The target is a glutaredoxin-like domain-containing protein from Actinomycetes. Its site combines a loop tryptophan, accessible backbone groups and many acidic side chains.

Target sequence: MNDQSGDSTAEASTAPATTAPVTVTLMVRRTCGSCARVREQISPVCAALGVRLEVVDVDAETALAVEFGDRVPVVLVDDEEIACWEIDDEELEDAVRAARAARA

Starting minibinder, 93 residues: GLRMLVMVKIGGEITMAAVLSEPEAREVARRARRKGITVNPVRADDPEQVEQFAKVVAKRLPGFDPDEARRQAESATPAERERNYRAVLALIQ

In silico complex, binder last:
Amino acid sequence: MNDQSGDSTAEASTAPATTAPVTVTLMVRRTCGSCARVREQISPVCAALGVRLEVVDVDAETALAVEFGDRVPVVLVDDEEIACWEIDDEELEDAVRAARAARA
Amino acid sequence: GLRMLVMVKIGGEITMAAVLSEPEAREVARRARRKGITVNPVRADDPEQVEQFAKVVAKRLPGFDPDEARRQAESATPAERERNYRAVLALIQ
């Protein structure tokens, strides 16, 4: 069955593509007091941006503990590290916007 | 006000550590981001973050003195902070 759309207008070529949403990941450790503060800070930012916030305990995997464990919390957007210890809201917003632009 | 310890990374390598005021740290982080340079600040009034900072930097930046960093975090003079700020700005342009 040929499902070829005949619509080739310039505006149609810019229709939003279905893509996986941007994910913000916060690498944390259970003994990290500042991790809770940063999580509380960035949770509403992620909600306002409409992105998923995934909180990952680095002690769940040896590789994560080696990479991130001595400098938690670490903020990643998709798989790119954006900041560790502190991040301001504008920095996170800019990173999410940049990730969205890269997916478009 | 609040003092910040900052770790500056270029190409993934730690190249400088310095004590700045909070406004200075925000400004250098903003400028560095435009140049693809990473600046990671810790709050000087957060002992857990300061400990993590000192351990990370001592492993990777030869000549880092954690006792001097702690002293500056607690009591850096305005002249010391101004010198630090100029040094960081010179590094990140």

At the outset, binder residues M7, N40, V42, Q49, Q52, F53 and V56 gather around the target's W85. Farther out, binder R26, R33 and K59 form salt bridges with target D88, E91 and D70 respectively, and binder D46 pairs with target R37.

All structures and outcomes here are computed predictions, untested by experiment. Each design is made from, and compared with, the best one so far, called the parent.

## Design 1: R43G

Should R43G be made, recognition of the target is predicted to deteriorate sharply. In the parent, R43 on the binder's third strand lies against target E86, although it also approaches the positive R37. With glycine, the binder cannot be placed reliably on the target. Losing the side chain and making the strand more flexible may outweigh any relief from repulsion, and R43 stays.

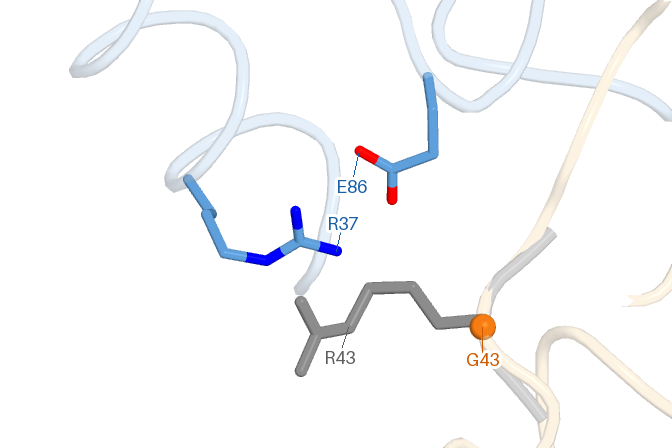
R43G overlaid on the parent's pose, with the old side chain in gray, the new residue in orange and target R37 and E86 in blue. Each close-up shows one of several predicted models, with close polar atoms joined by dashes; only those that persist from model to model count as bonds in the text.

## Design 2: M7E and A29K

As for M7E with A29K, the binder ends up with better predicted binding. Position 7, on the first strand, touches target W85 before and after. On the first helix, A29 has no lasting contact, whereas K29 forms a salt bridge with target E91 and a hydrogen bond to the E86 backbone. Binder N40 also gains a bond to the target's C84 backbone. The new charge pair is a plausible cause, though neither mutation is tested alone. This design becomes the parent.

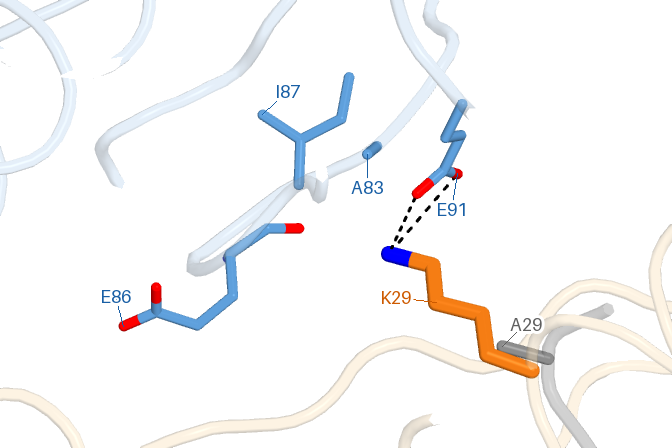
A29K with target A83, E86, I87 and E91.

## Design 3: R26K and D46N

Grafting R26K and D46N onto the parent loosens its modelled grip. R26 on the first helix only grazes target D88, as the loop residue D46 does target S34 and R37, and neither replacement holds a contact. Binder R43 also leaves target E86, and Q49 loses its hydrogen bond to target S34. New salt bridges from binder E7 and K9 apparently fail to compensate, so the parent stands.

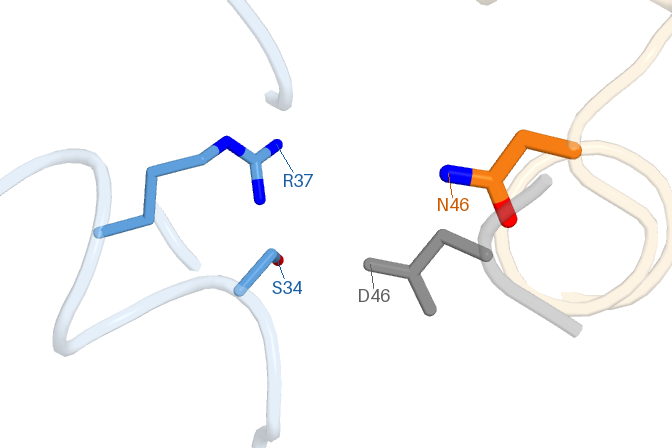
D46N with target S34 and R37.

## Design 4: R33A and V56K

With R33A and V56K, the binder is expected to bind far less tightly, and no dependable complex emerges. Alanine removes a first-helix arginine that rests on target E91 and pairs with D94. On the second helix, lysine puts a charge where valine brushes target D70 and W85. Either change could be responsible, and both are discarded.

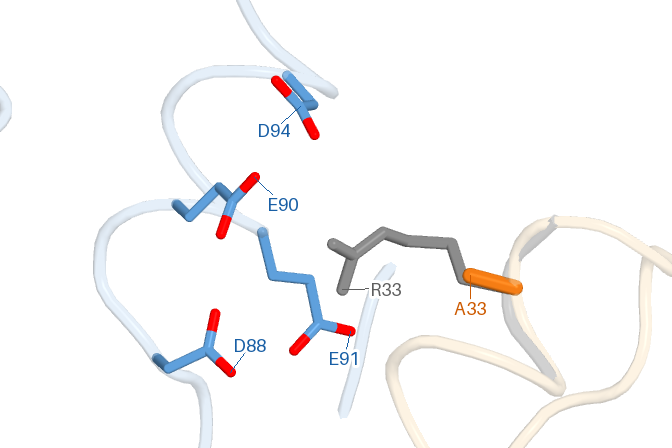
R33A overlaid on the parent's pose, with target D88, E90, E91 and D94.

## Design 5: E7V and Q72L

Should E7V and Q72L be made, predicted recognition improves. V7 touches target W85 more lightly than the glutamate does, and binder position 72, on the third helix, stays clear of the target. Binder V56 now settles against target D70 and W85, while K29 and N40 lose their bonds to the target backbone. Removing an acid from beside the tryptophan, on an already acidic site, may help, but the two mutations' effects cannot be separated. Both are carried forward.

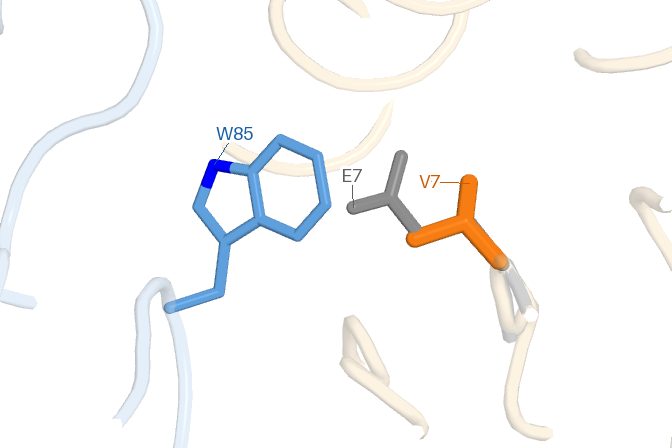
E7V with target W85.

## Design 6: T15V and K29R

As for T15V with K29R, the binder ends up binding worse in the prediction. Position 15, on the second strand, lies outside the interface. R29 keeps the lysine's salt bridges to target D88 and E91 and adds a bond to the E86 backbone. However, binder Q52 loses its hydrogen bond to target W85, and V56 parts from target D70. Gains at the rim may come at a cost to the centre. Neither mutation is kept.

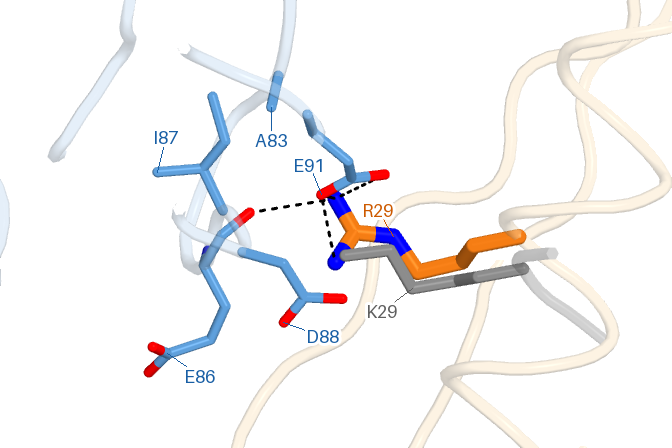
K29R with target A83, E86, I87, D88 and E91.

## Design 7: E74R

Grafting E74R onto the parent leaves its predicted grip about the same. Neither side chain at this third-helix position engages the target, which probably explains why a charge reversal matters so little. A salt bridge appears between binder R60 and target D70 without evident benefit, and the parent is retained.

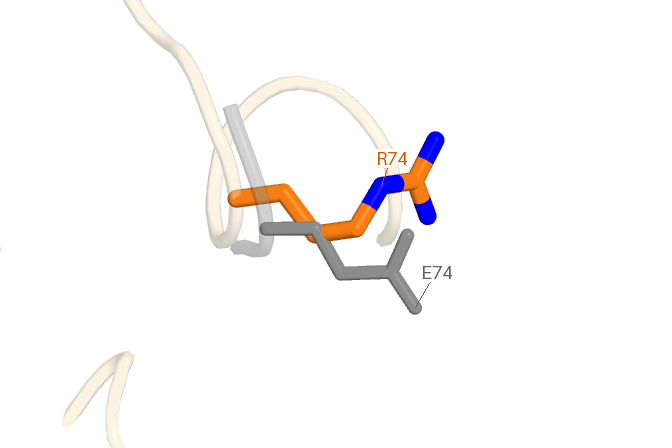
E74R, with no target residue near enough to be drawn.

## Design 8: Q52H and V56E

With Q52H and V56E, much weaker binding is expected, and the binder has no well-defined placement. The parent's Q52, on the second helix, hydrogen-bonds to target W85 and to the backbone of R71 and V72, a pattern that a histidine ring may be unable to copy. V56E meanwhile puts an acid where valine meets target D70 and W85, inviting repulsion. Both are dropped.

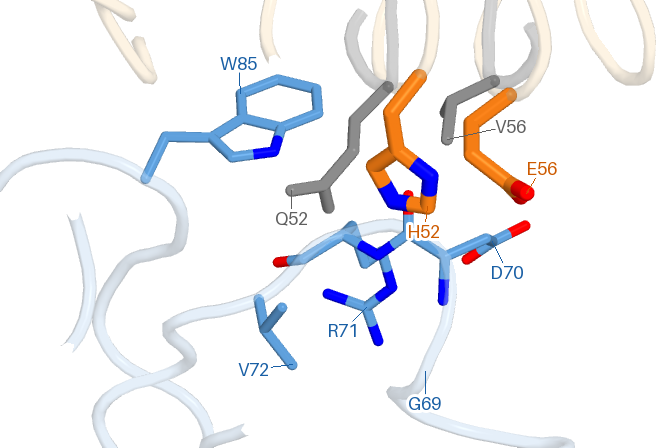
Q52H and V56E overlaid on the parent's pose, with target G69, D70, R71, V72 and W85.

## Design 9: R33M and Q52R

Should R33M and Q52R be made, computed recognition deteriorates severely. Methionine cannot preserve the salt bridge from binder R33 to target D94, and arginine is longer than the glutamine fitted against the target's D70 to V72 loop. The modelled complex is too uncertain to assign new contacts or divide the blame. The parent stays.

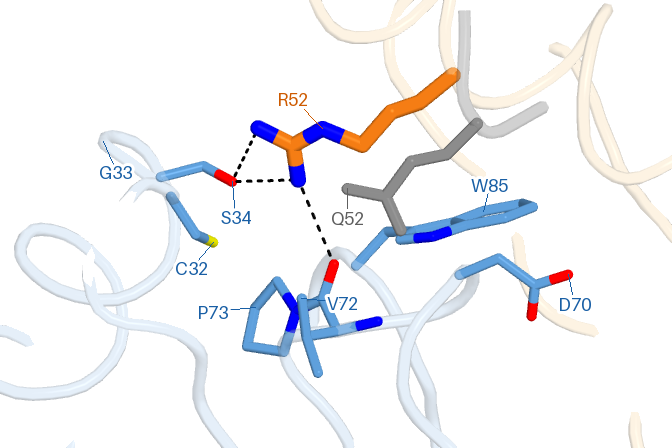
Q52R with target C32, S34, D70, V72 and W85 among the residues drawn.

## Design 10: P41K

As for P41K, the binder ends up with far better predicted binding. Proline on the third strand leans on target E86 but has no backbone NH to donate. K41 keeps that contact, forms a main-chain hydrogen bond with the E86 backbone and reaches target D88 in a salt bridge. Binder M4 also comes against target E86, although Q49 loses its bond to the W85 backbone. Backbone pairing and charge complementarity probably both contribute, and this design becomes the parent.

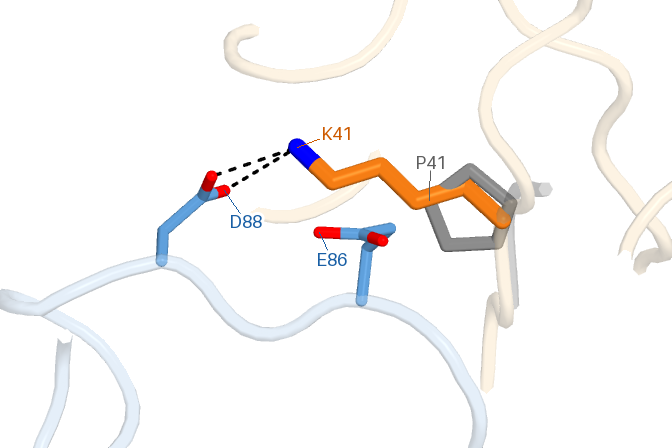
P41K with target E86 and D88.

## Design 11: Q52R

Grafting Q52R alone onto the new parent loosens its predicted grip. The arginine turns to target C32 and the backbone of T31, giving up the glutamine's hydrogen bonds to R71, V72 and W85. Positive charge is thus not welcome everywhere on this acidic target, and here the length and bonding pattern of the amide seem to matter more. Q52 is retained.

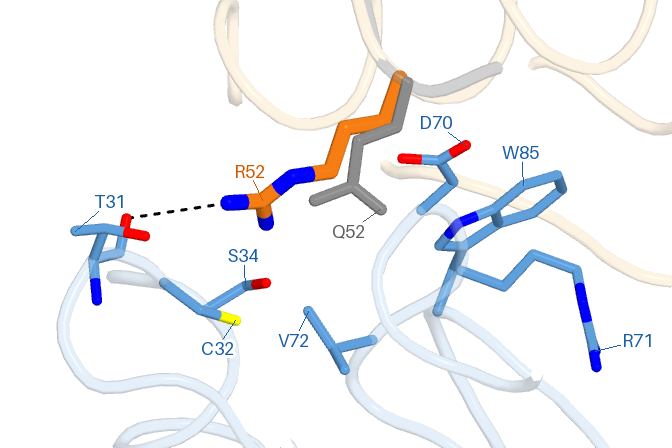
Q52R with target T31, C32, S34, D70, R71, V72 and W85.

## Design 12: R26D and R33W

With R26D and R33W, the binder is expected to bind less tightly. Where R26 lies against target D88, aspartate sets one negative charge beside another. W33 finds target A95 but forfeits the arginine's salt bridges to E90 and D94 and its contact with E91. Both changes plausibly weaken the first helix's match to the acidic surface, and neither is adopted.

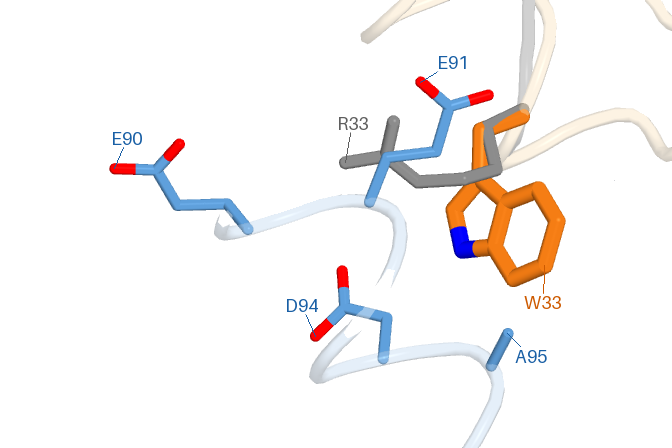
R33W with target E90, E91, D94 and A95.

## Design 13: R26K and F53V

Should R26K and F53V be made, recognition is predicted to fall steeply. K26 trades contact with target D88 for a salt bridge to E90. On the second helix, V53 still touches target W85, but the adjacent Q52 loses its hold on target D70 and the R71 backbone. A small branched side chain may support this region less well than a ring, though R26K could share the cost. The parent stands.

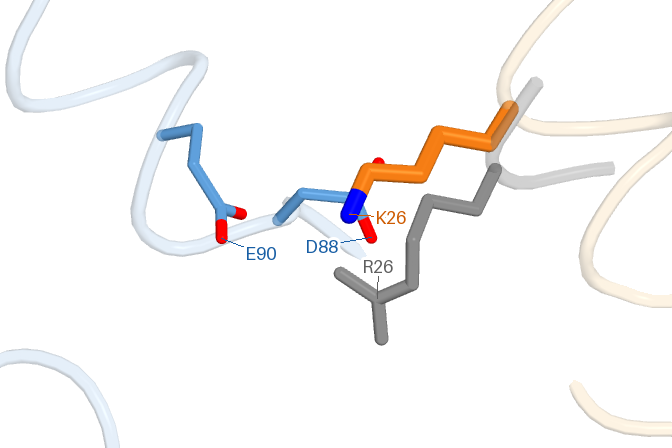
R26K with target D88 and E90.

## Design 14: F53Y

As for F53Y, the binder is predicted to bind about as well as before. Tyrosine rests against target W85 as phenylalanine does, and no other contact changes. With the ring preserved, the added hydroxyl appears tolerated but unhelpful, so the parent keeps F53.

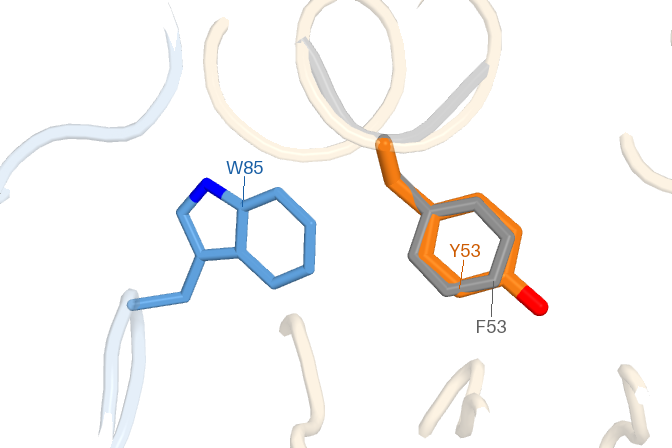
F53Y with target W85.

## Design 15: R33A and K41F

Grafting R33A and K41F onto the parent weakens its computed grip. A33 no longer reaches target E90, E91 or D94. F41 still lies against target E86 but lacks both the D88 salt bridge and the main-chain hydrogen bond, so simply avoiding proline does not guarantee that bond. Losses at both positions probably count, and both mutations are set aside.

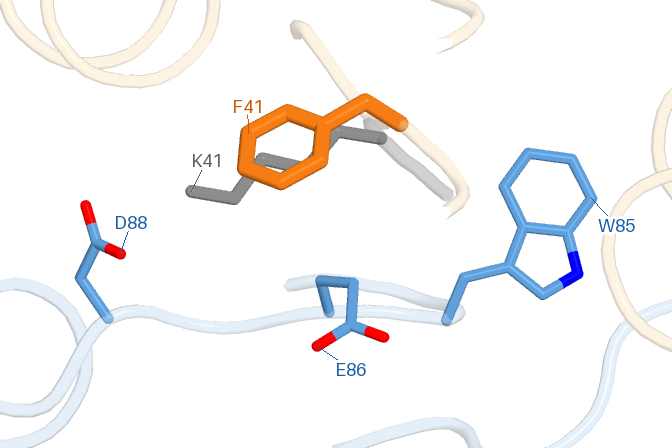
K41F with target W85, E86 and D88.

## Design 16: R33Y and N40L

With R33Y and N40L, the binder is expected to bind far less tightly. Y33 contacts target D94 and bonds to its backbone, but cannot form salt bridges. On the third strand, L40 covers target A83, C84 and W85 without the asparagine's hydrogen bond to the C84 backbone. Added nonpolar contact seems a poor substitute for these polar interactions, and the parent is unchanged.

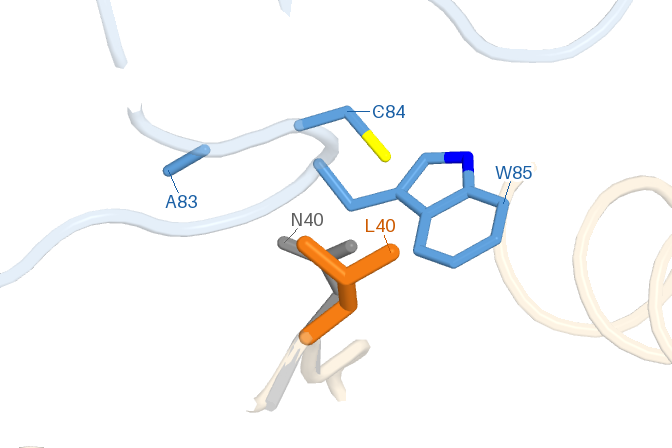
N40L with target A83, C84 and W85.

## Design 17: D46L and Q52D

Should D46L and Q52D be made, modelled recognition deteriorates greatly. Leucine abandons the loop's salt bridge to target R37. D52 makes only glancing contact with target D70, and the bonds to R71, V72 and W85 disappear. Aspartate is probably too short, and it brings a negative charge toward D70 while lacking the amide's donor group. Neither mutation is kept.

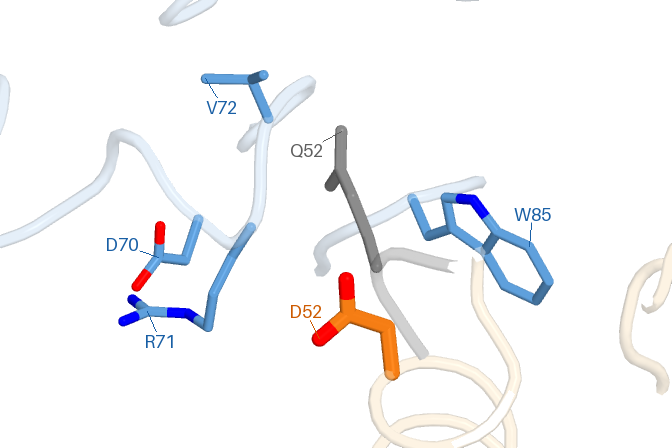
Q52D with target D70, R71, V72 and W85.

## Design 18: R33E and K41F

As for R33E with K41F, predicted binding ends up far worse, with no trustworthy arrangement of the two proteins. The parent's R33 pairs with target E90 and D94, and its K41 with D88. Design 15 differs only in having alanine at position 33 and suffers less, which suggests that glutamate adds repulsion to the loss of attraction. The parent remains.

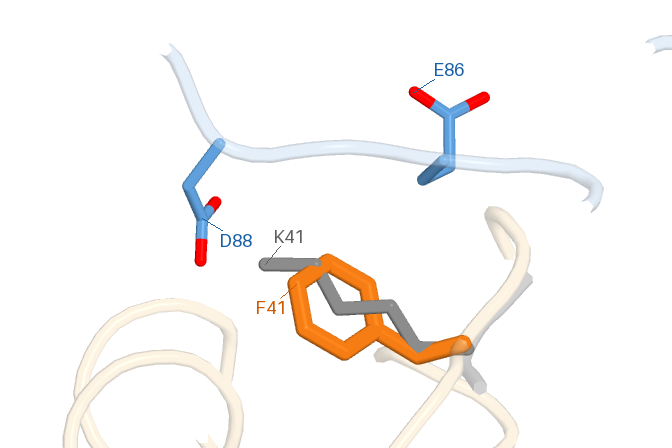
K41F overlaid on the parent's pose, with target E86 and D88.

## What the target asks of a binder

Design 10 is the best overall, with a confidently modelled interface and far better predicted binding than the start. Its net mutations are M7V, A29K, P41K and Q72L.

Final sequence: GLRMLVVVKIGGEITMAAVLSEPEAREVKRRARRKGITVNKVRADDPEQVEQFAKVVAKRLPGFDPDEARRLAESATPAERERNYRAVLALIQ

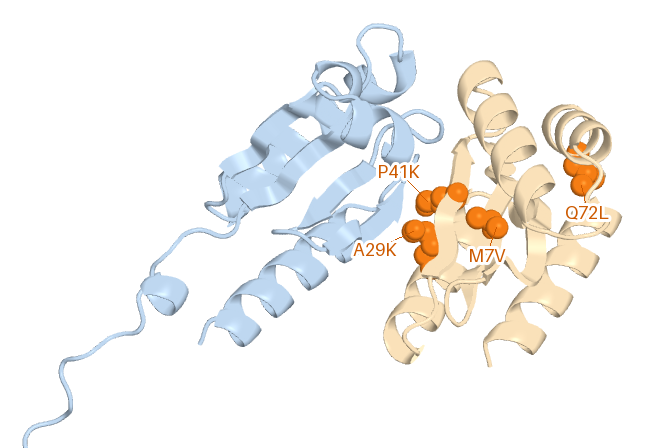
The whole final complex, with the target in pale blue, the binder in pale orange and side chains that differ from the start as orange spheres.

The predictions favor a binder that surrounds target W85 with nonpolar side chains, here V42, V56 and either phenylalanine or tyrosine at 53. Beside these, they favor hydrogen bonds to the target backbone: glutamine at 52 for R71 and V72, asparagine at 40 for C84, and lysine at 41, whose main chain pairs with E86 while its charge meets D88. Single mutations support K41, Q52 and the arginine at 43 that lies against target E86, whereas the case for N40 and V56 rests on paired changes.

At the rim, the favored binder presents a basic first helix, with R26, K29, R30 and R33 facing target D88, E90, E91 and D94. Binder D46 and K59 complement target R37 and D70, and Q49 hydrogen-bonds to target S34 and E86. Every design that replaces R33 fares worse, although each carries a second mutation.

The predictions argue against proline at binder position 41, glycine at 43 and arginine at 52, and more tentatively against acids facing the target's acids or a small side chain at 53. Extra salt bridges appear to help only when the central hydrogen bonds of Q52 remain intact.